Mutating a minibinder against a bacterial DUF302 domain-containing protein

The target, a DUF302 domain-containing protein, has this sequence: MAYLINDFGVNMDYGYQKVVDLSYEKVNEKIRVSLMQEGFGIITEIDVKKTFKEKLNIDYDSFQILGACNPTLAKEALDLEREVAMFLPCNVIFWKNKDGSVTISAIDAVKQISLTDNKELYKLGKKVNKSLINAIDSI

The starting design is a 65-residue minibinder: SALERELELYKEVIAEIREAKKRLLARARRAGASGPKFDVPVDLVRQEFESMDAHLKNYEEKVKQ

Structure prediction before any mutation:
């Protein structure tokens, strides 16, 4: 029971974060599956290590930025306030730590939406947060 | 079908995301405030557009079965 408690992530100022003792390649596999199980397709990907090497000639540890999108929730949000497109897709990121563990982090959609002061968006943001937390916690 | 409806939602959402990112880049260029001489932000947006195109193509293939 104690080790299962240590498998849950923590909230931070603008996101939800978890450190796991899995390889980077295994996390890449698992996070895509768990997001899809929550209804979130991956519509954008950025390989930060590759980009930094190609554009800046910088050696960087493995770091991926995924743009996750539940199209039903996204459409509902856009219908309420089109400018939320600037916050889409929802980023889920992961990177290899120096000790070989992997940190996974997802954006806090409620905090993003709070910038709009549009109370109708809060329910959607809470649904997004619940799904992203579930996806990360299942890893 | 449910897959066809989901594909149409992805198309609509992705179109809005593309337009928003284009407006942000255009505003940054007009302001000159991007001060950085780097091409990295422009290249990241290009990579995102390529990923979104690939997602739509893959989803269209799923609809065809």

The site has a helical face and a neighbouring strand. Helix 1 of the binder lies along the target's helical residues P71, A74, K75, L78, A85 and M86, and reaches its loop residues L88 and P89. Helix 2 follows the target strand from I42 to I46 and extends to target K55, in another helix.

All structures and binding outcomes here are computed predictions, with no experimental measurement behind them. Each mutant is built on and compared with the working design, meaning the best one so far.

1. Problem: Binder E16, in helix 1, rests against target L78 and forms a salt bridge with target R82. True or false: E16A strengthens predicted binding. Solution: True, predicted binding improves, and E16A enters the working design. Alanine keeps the L78 contact and gives up the salt bridge, while binder R23 no longer sits close to R82. Relief of that repulsion, along with alanine's preference for helices, may outweigh the lost charge pair.

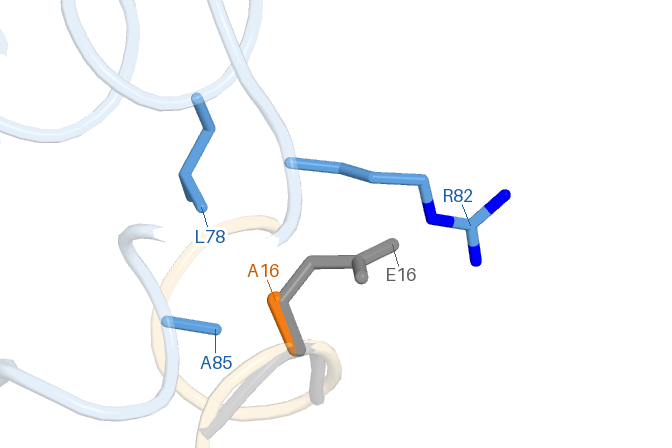
E16A is shown with the old side chain in gray, the new one in orange, and target L78, R82 and A85 in blue. These views use one predicted model apiece and draw its polar contacts as dashes; the text follows the consensus of the predictions, so the two can differ.

2. Problem: In helix 2, binder D43 forms a salt bridge with target K55, while binder H55 touches target I43 and hydrogen-bonds to the backbone of target I42. Do D43E and H55F bring about stronger predicted binding than that of the working design? Solution: Yes, stronger binding is predicted, and both are carried forward. E43 touches K55 without the salt bridge and lies near the like-charged target E54. F55 covers target G41, I42 and I43, and binder I14 now meets I43 too. An aromatic ring plausibly suits this nonpolar stretch, though the mutant does not separate the two mutations.

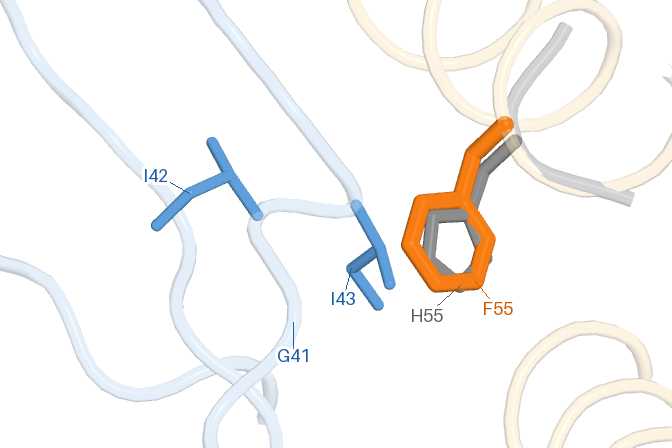
H55F is shown with target G41, I42 and I43.

3. Problem: Binder E12, in helix 1, forms a salt bridge with target K75, and binder F55 covers target G41 through I43. Tell me whether E12R with F55V affects predicted binding. Solution: It seems to: predicted binding weakens greatly, and neither is kept. R12 puts a positive charge beside K75, and V55 reaches only I43. Binder E6, Y10 and I14 also lose their respective contacts with target P71, G41 and I43. Repulsion, poorer coverage of the strand or both could be responsible.

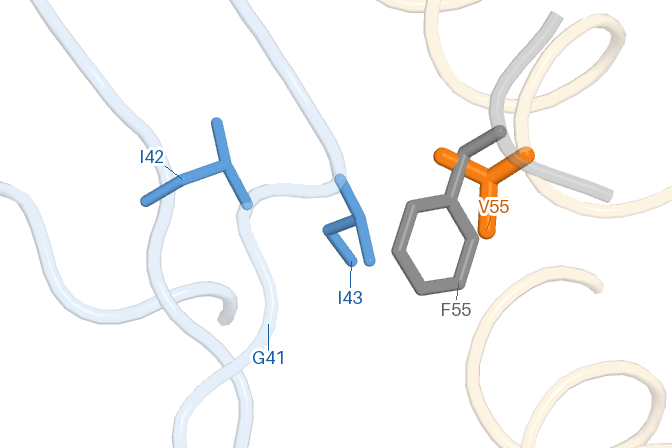
F55V is shown with target G41, I42 and I43.

4. Problem: Binder V40, in helix 2, sits against target K55 and L56. Could you check whether V40D gives the target a stronger predicted partner than the working design? Solution: No, a far weaker one is predicted, so V40 stays. Aspartate hardly reaches either residue. The likely cost is a charged group in a spot that favors nonpolar contact, despite the nearby lysine.

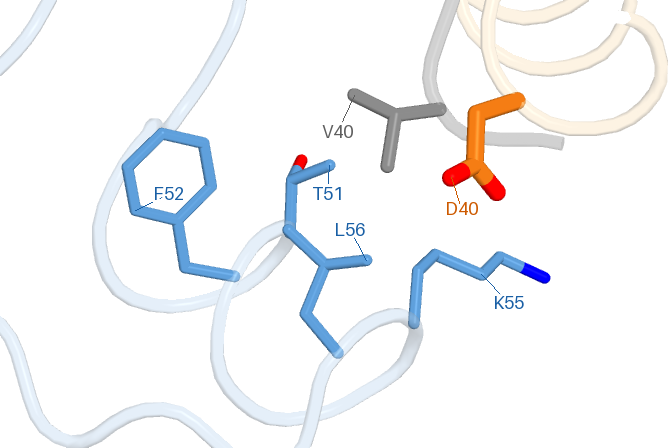
V40D is shown with target T51, F52, K55 and L56.

5. Problem: Binder E6, early in helix 1, leans on target P71. True or false: E6Q strengthens predicted binding. Solution: False; predicted binding is essentially unchanged, and E6 stays. Glutamine trades the P71 contact for a hydrogen bond to target T72, and binder E43 is no longer close to target E54. These may be minor exchanges at the rim of the site.

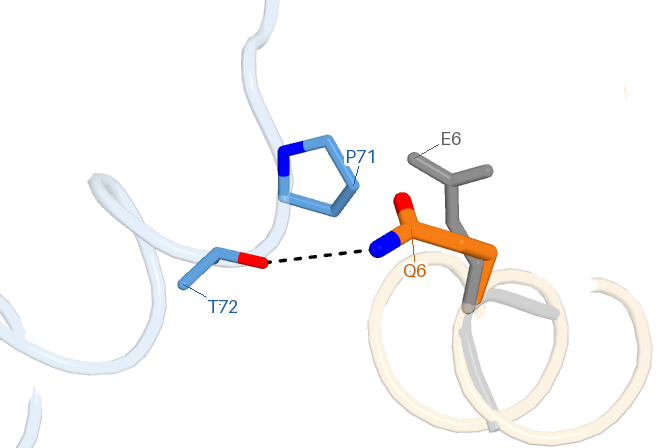
E6Q is shown with target P71 and T72.

6. Problem: Binder I14, in helix 1, touches target I43. Does I14M bring about stronger predicted binding? Solution: No; computed binding roughly matches the working design, which keeps I14. Methionine also touches I43, and binder E43 gains contact with target T51. Either nonpolar side chain appears able to do this job.

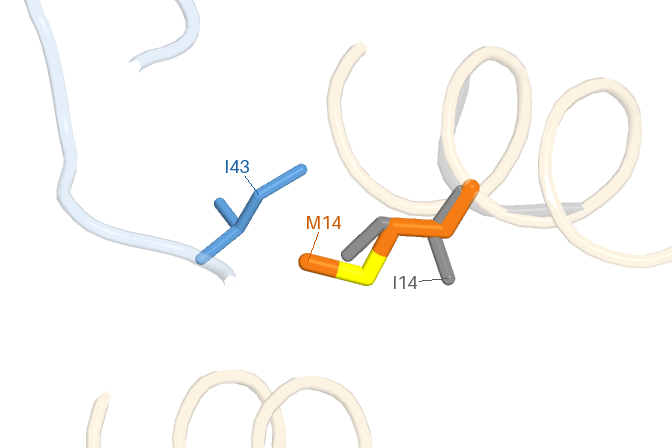
I14M is shown with target I43.

7. Problem: Binder Y10, in helix 1, nestles against target I43, C69 and P71 and hydrogen-bonds to the target backbone at G41 and C69. Tell me whether Y10S affects predicted binding. Solution: It seems to: modelled binding weakens sharply, so Y10 stays. Serine only grazes P71, and binder L9 loses its contact with that proline. Serine has a hydroxyl too, but is presumably too short to reach the backbone or fill the space left by the ring.

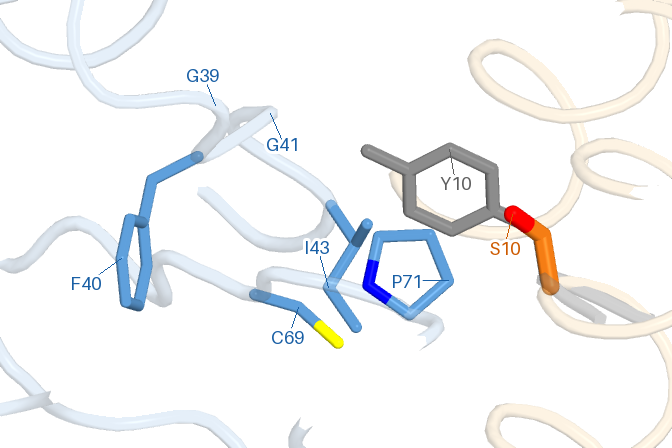
Y10S is shown with target residues including G41, I43, C69 and P71.

8. Problem: Binder S51, in helix 2, touches target T44 and hydrogen-bonds to the backbone of target E45. Could you check whether S51N makes a stronger predicted partner? Solution: No, an equivalent one is predicted, and S51 stays. Asparagine preserves both interactions, which may explain the tie. Elsewhere, binder Q47 loses a hydrogen bond to target T51, binder E48 leaves target I46, and binder E43 is no longer near target E54.

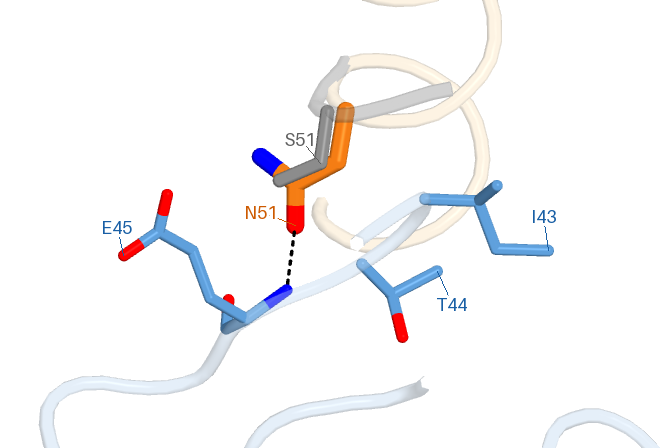
S51N is shown with target I43, T44 and E45.

9. Problem: Binder D39, in helix 2, only brushes target K55. True or false: D39Q strengthens predicted binding. Solution: False; predicted binding stays about level, and the mutation is dropped. Glutamine makes no lasting contact with the target, and there is probably little to lose at so marginal a position.

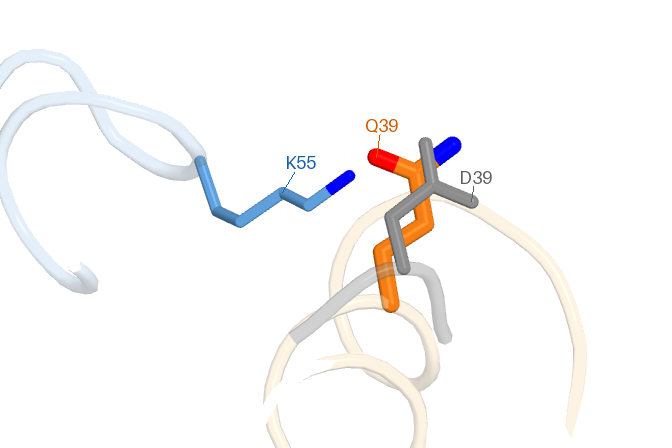
D39Q is shown with target K55.

10. Problem: Binder E48, in helix 2, lies across T44 and I46 of the target strand. Does E48Y bring about stronger predicted binding? Solution: No, predicted binding weakens, and E48 stays. Tyrosine touches the same residues, so the contacts do not explain the loss.

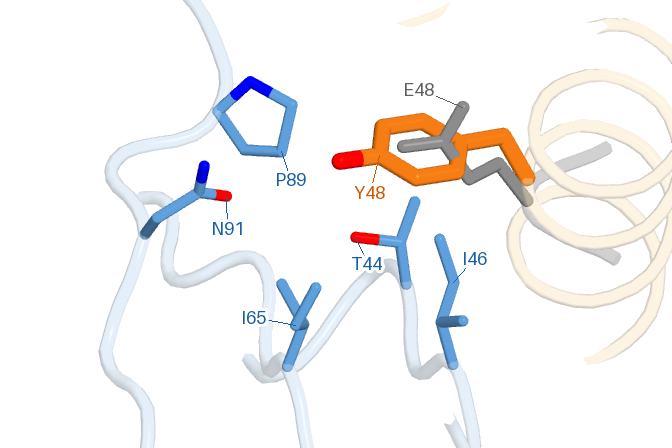
E48Y is shown with target T44, I46, I65, P89 and N91.

11. Problem: Binder Y59, in helix 2, has no persistent contact with the target. Tell me whether Y59Q affects predicted binding. Solution: It doesn't appear to, and Y59 stays. Glutamine is likewise out of contact, which probably accounts for the tie. Binder E6 loses touch with target P71 at no evident cost.

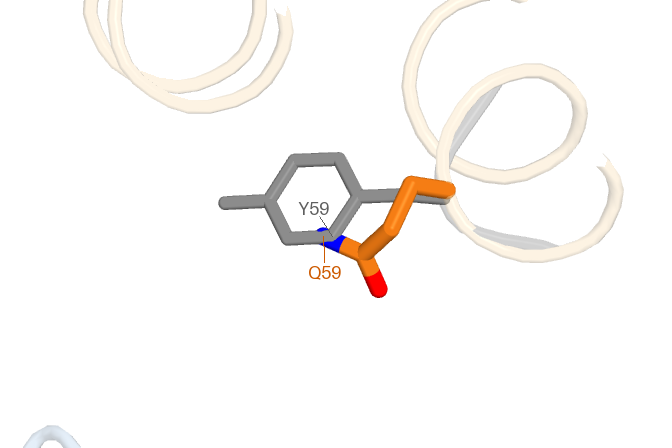
Y59Q is shown with no target residue near enough to draw.

12. Problem: Binder V13, in helix 1, fits against target A74, K75 and L78. If you have time, could you check whether V13M makes a stronger predicted partner? Solution: No, a much weaker one is predicted, and V13 stays. Methionine keeps A74 and L78, leaves K75 and reaches target I43 and C69. Meanwhile binder Y10 loses its hydrogen bond and packing with C69, and binder I14 loses I43. The longer side chain seems to crowd its neighbours out of useful positions.

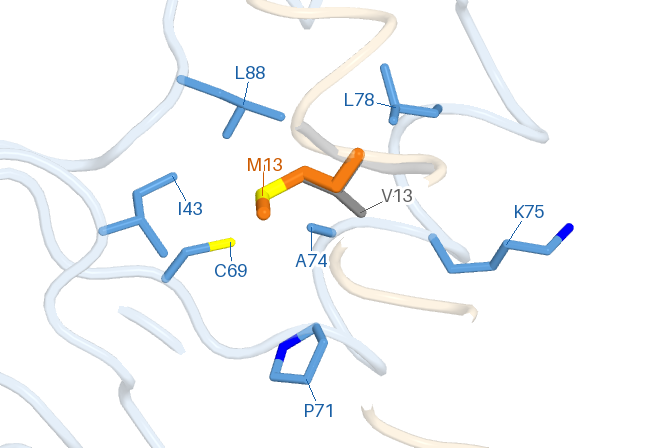
V13M is shown with target residues including I43, C69, A74, K75 and L78.

13. Problem: Binder L44, in helix 2, contacts target I46 and T51. True or false: L44F strengthens predicted binding. Solution: True, predicted binding improves, and L44F joins the working design. Phenylalanine keeps both contacts and adds target V48. Binder D39, V40 and E43 also gain contact with target K55, F52 and T51, respectively. The larger ring probably fills nonpolar space and helps seat this part of helix 2.

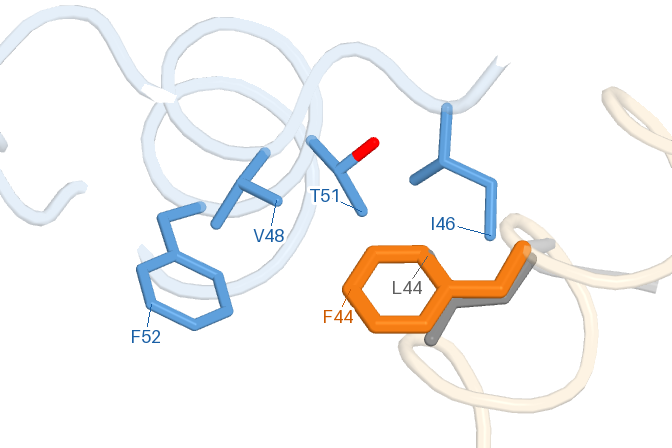
L44F is shown with target I46, V48, T51 and F52.

14. Problem: Binder A16 touches target L78, and binder V40 now sits against target T51, F52 and L56. Do A16W and V40G bring about stronger predicted binding? Solution: No, predicted binding is far weaker, and both are discarded. W16 touches target L78 and R82, but G40 holds no contact. Binder F44 loses target V48 and binder D39 loses target K55, although binder E43 gains a salt bridge to K55. Losing valine is a plausible cause, given V40D, but tryptophan may contribute.

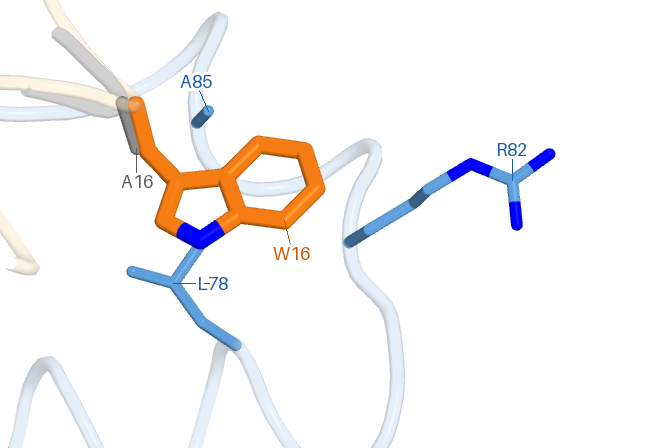
A16W is shown with target L78, R82 and A85.

15. Problem: Binder E43 touches target T51 and K55 and lies near the like-charged target E54. Tell me whether the reversion E43D affects predicted binding. Solution: It doesn't appear to, so E43 stays. Aspartate keeps the same neighbours and adds a hydrogen bond to T51. Either acid seems to serve, which suggests that H55F drives the gain in mutant 2, although the background now differs.

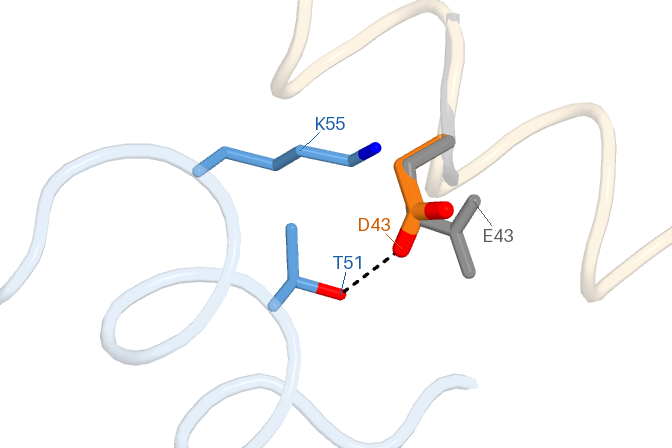
E43D is shown with target T51 and K55.

16. Problem: Binder E6 still leans on target P71. Could you check whether E6L makes a stronger predicted partner? Solution: No, a comparable one is predicted, and E6 stays. Leucine only skims target P71 and T72. Together with E6Q, this suggests that the position contributes little.

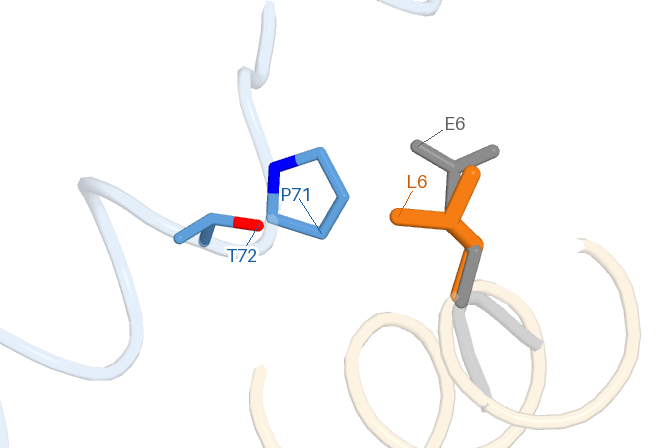
E6L is shown with target P71 and T72.

17. Problem: Binder M52, in helix 2, rests on target I43 and T44, and its backbone hydrogen-bonds to that of I43. True or false: M52F strengthens predicted binding. Solution: False; computed binding is essentially unchanged, and M52 stays. Phenylalanine covers the same residues without the backbone bond. Its broader nonpolar surface may make up the difference.

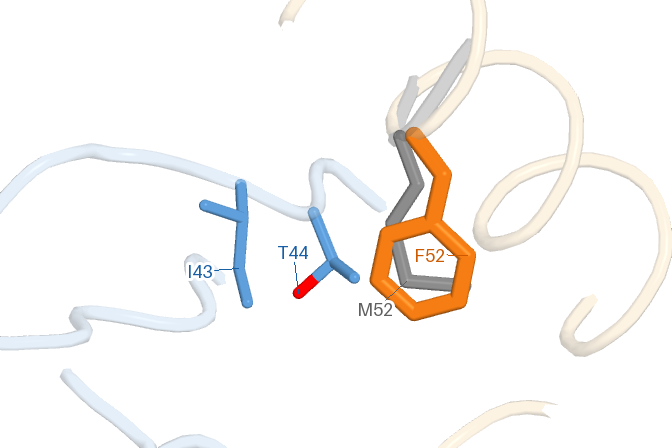
M52F is shown with target I43 and T44.

18. Problem: Binder V13 contacts target A74, K75 and L78, and binder F44 contacts target I46, V48 and T51. Do V13R and F44Y bring about stronger predicted binding? Solution: No, predicted binding falls steeply, and neither is kept. R13 retains only L78, and Y44 loses V48. Binder E12 loses its salt bridge to K75, binder A16 leaves L78, and binder R46 nears the like-charged target K50, although binder S51 gains contacts with the strand. A long, charged residue at 13 probably fits poorly, in line with V13M, but the effect of the added hydroxyl at 44 cannot be separated.

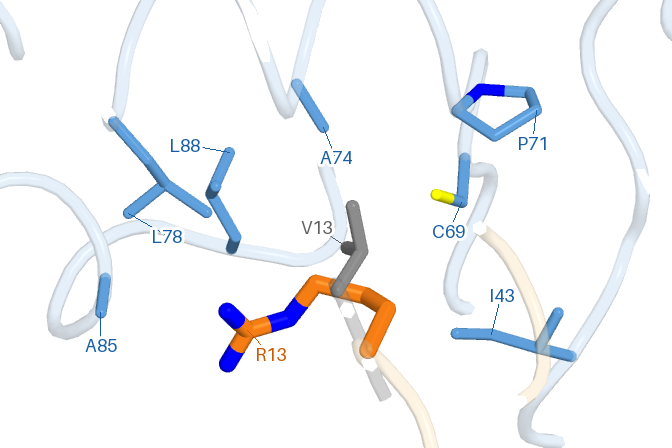
V13R is shown with target residues including I43, C69, A74 and L78.

The best design overall carries E16A, D43E, L44F and H55F. It is predicted to bind far better than the starting design, and its interface is modelled with confidence.

Its sequence is: SALERELELYKEVIAAIREAKKRLLARARRAGASGPKFDVPVEFVRQEFESMDAFLKNYEEKVKQ

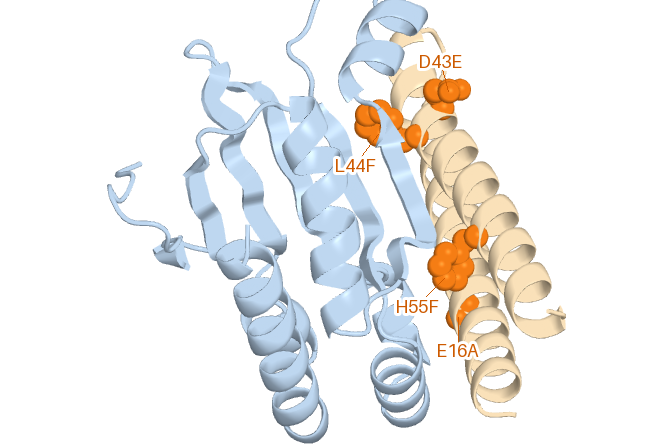
The whole final complex is shown with the target in pale blue, the binder in pale orange, and side chains that differ from the start as orange spheres.

On binder helix 1, the predictions favor tyrosine at 10, with its ring against target I43, C69 and P71 and hydrogen bonds to the target backbone. They favor a compact nonpolar residue at 13, where valine leaves room for that tyrosine, and alanine over glutamate at 16, facing target L78. An acid at 12 complements target K75, though its worth is not tested alone.

On binder helix 2, they favor nonpolar side chains: valine at 40 against target T51, F52 and L56, phenylalanine at 44 against target I46, V48 and T51, and probably phenylalanine at 55 over target G41 through I43. Binder positions 14 and 52 accept the nonpolar alternatives tried, 51 takes serine or asparagine, and 43 takes either acid. The mutations tried at 6, 39 and 59 matter little.

The predictions argue against shrinking binder Y10, lengthening V13, replacing V40 with aspartate or probably glycine, and putting tyrosine at 48. Added bulk is favored where it reaches more of the target's nonpolar surface without displacing the binder's existing contacts.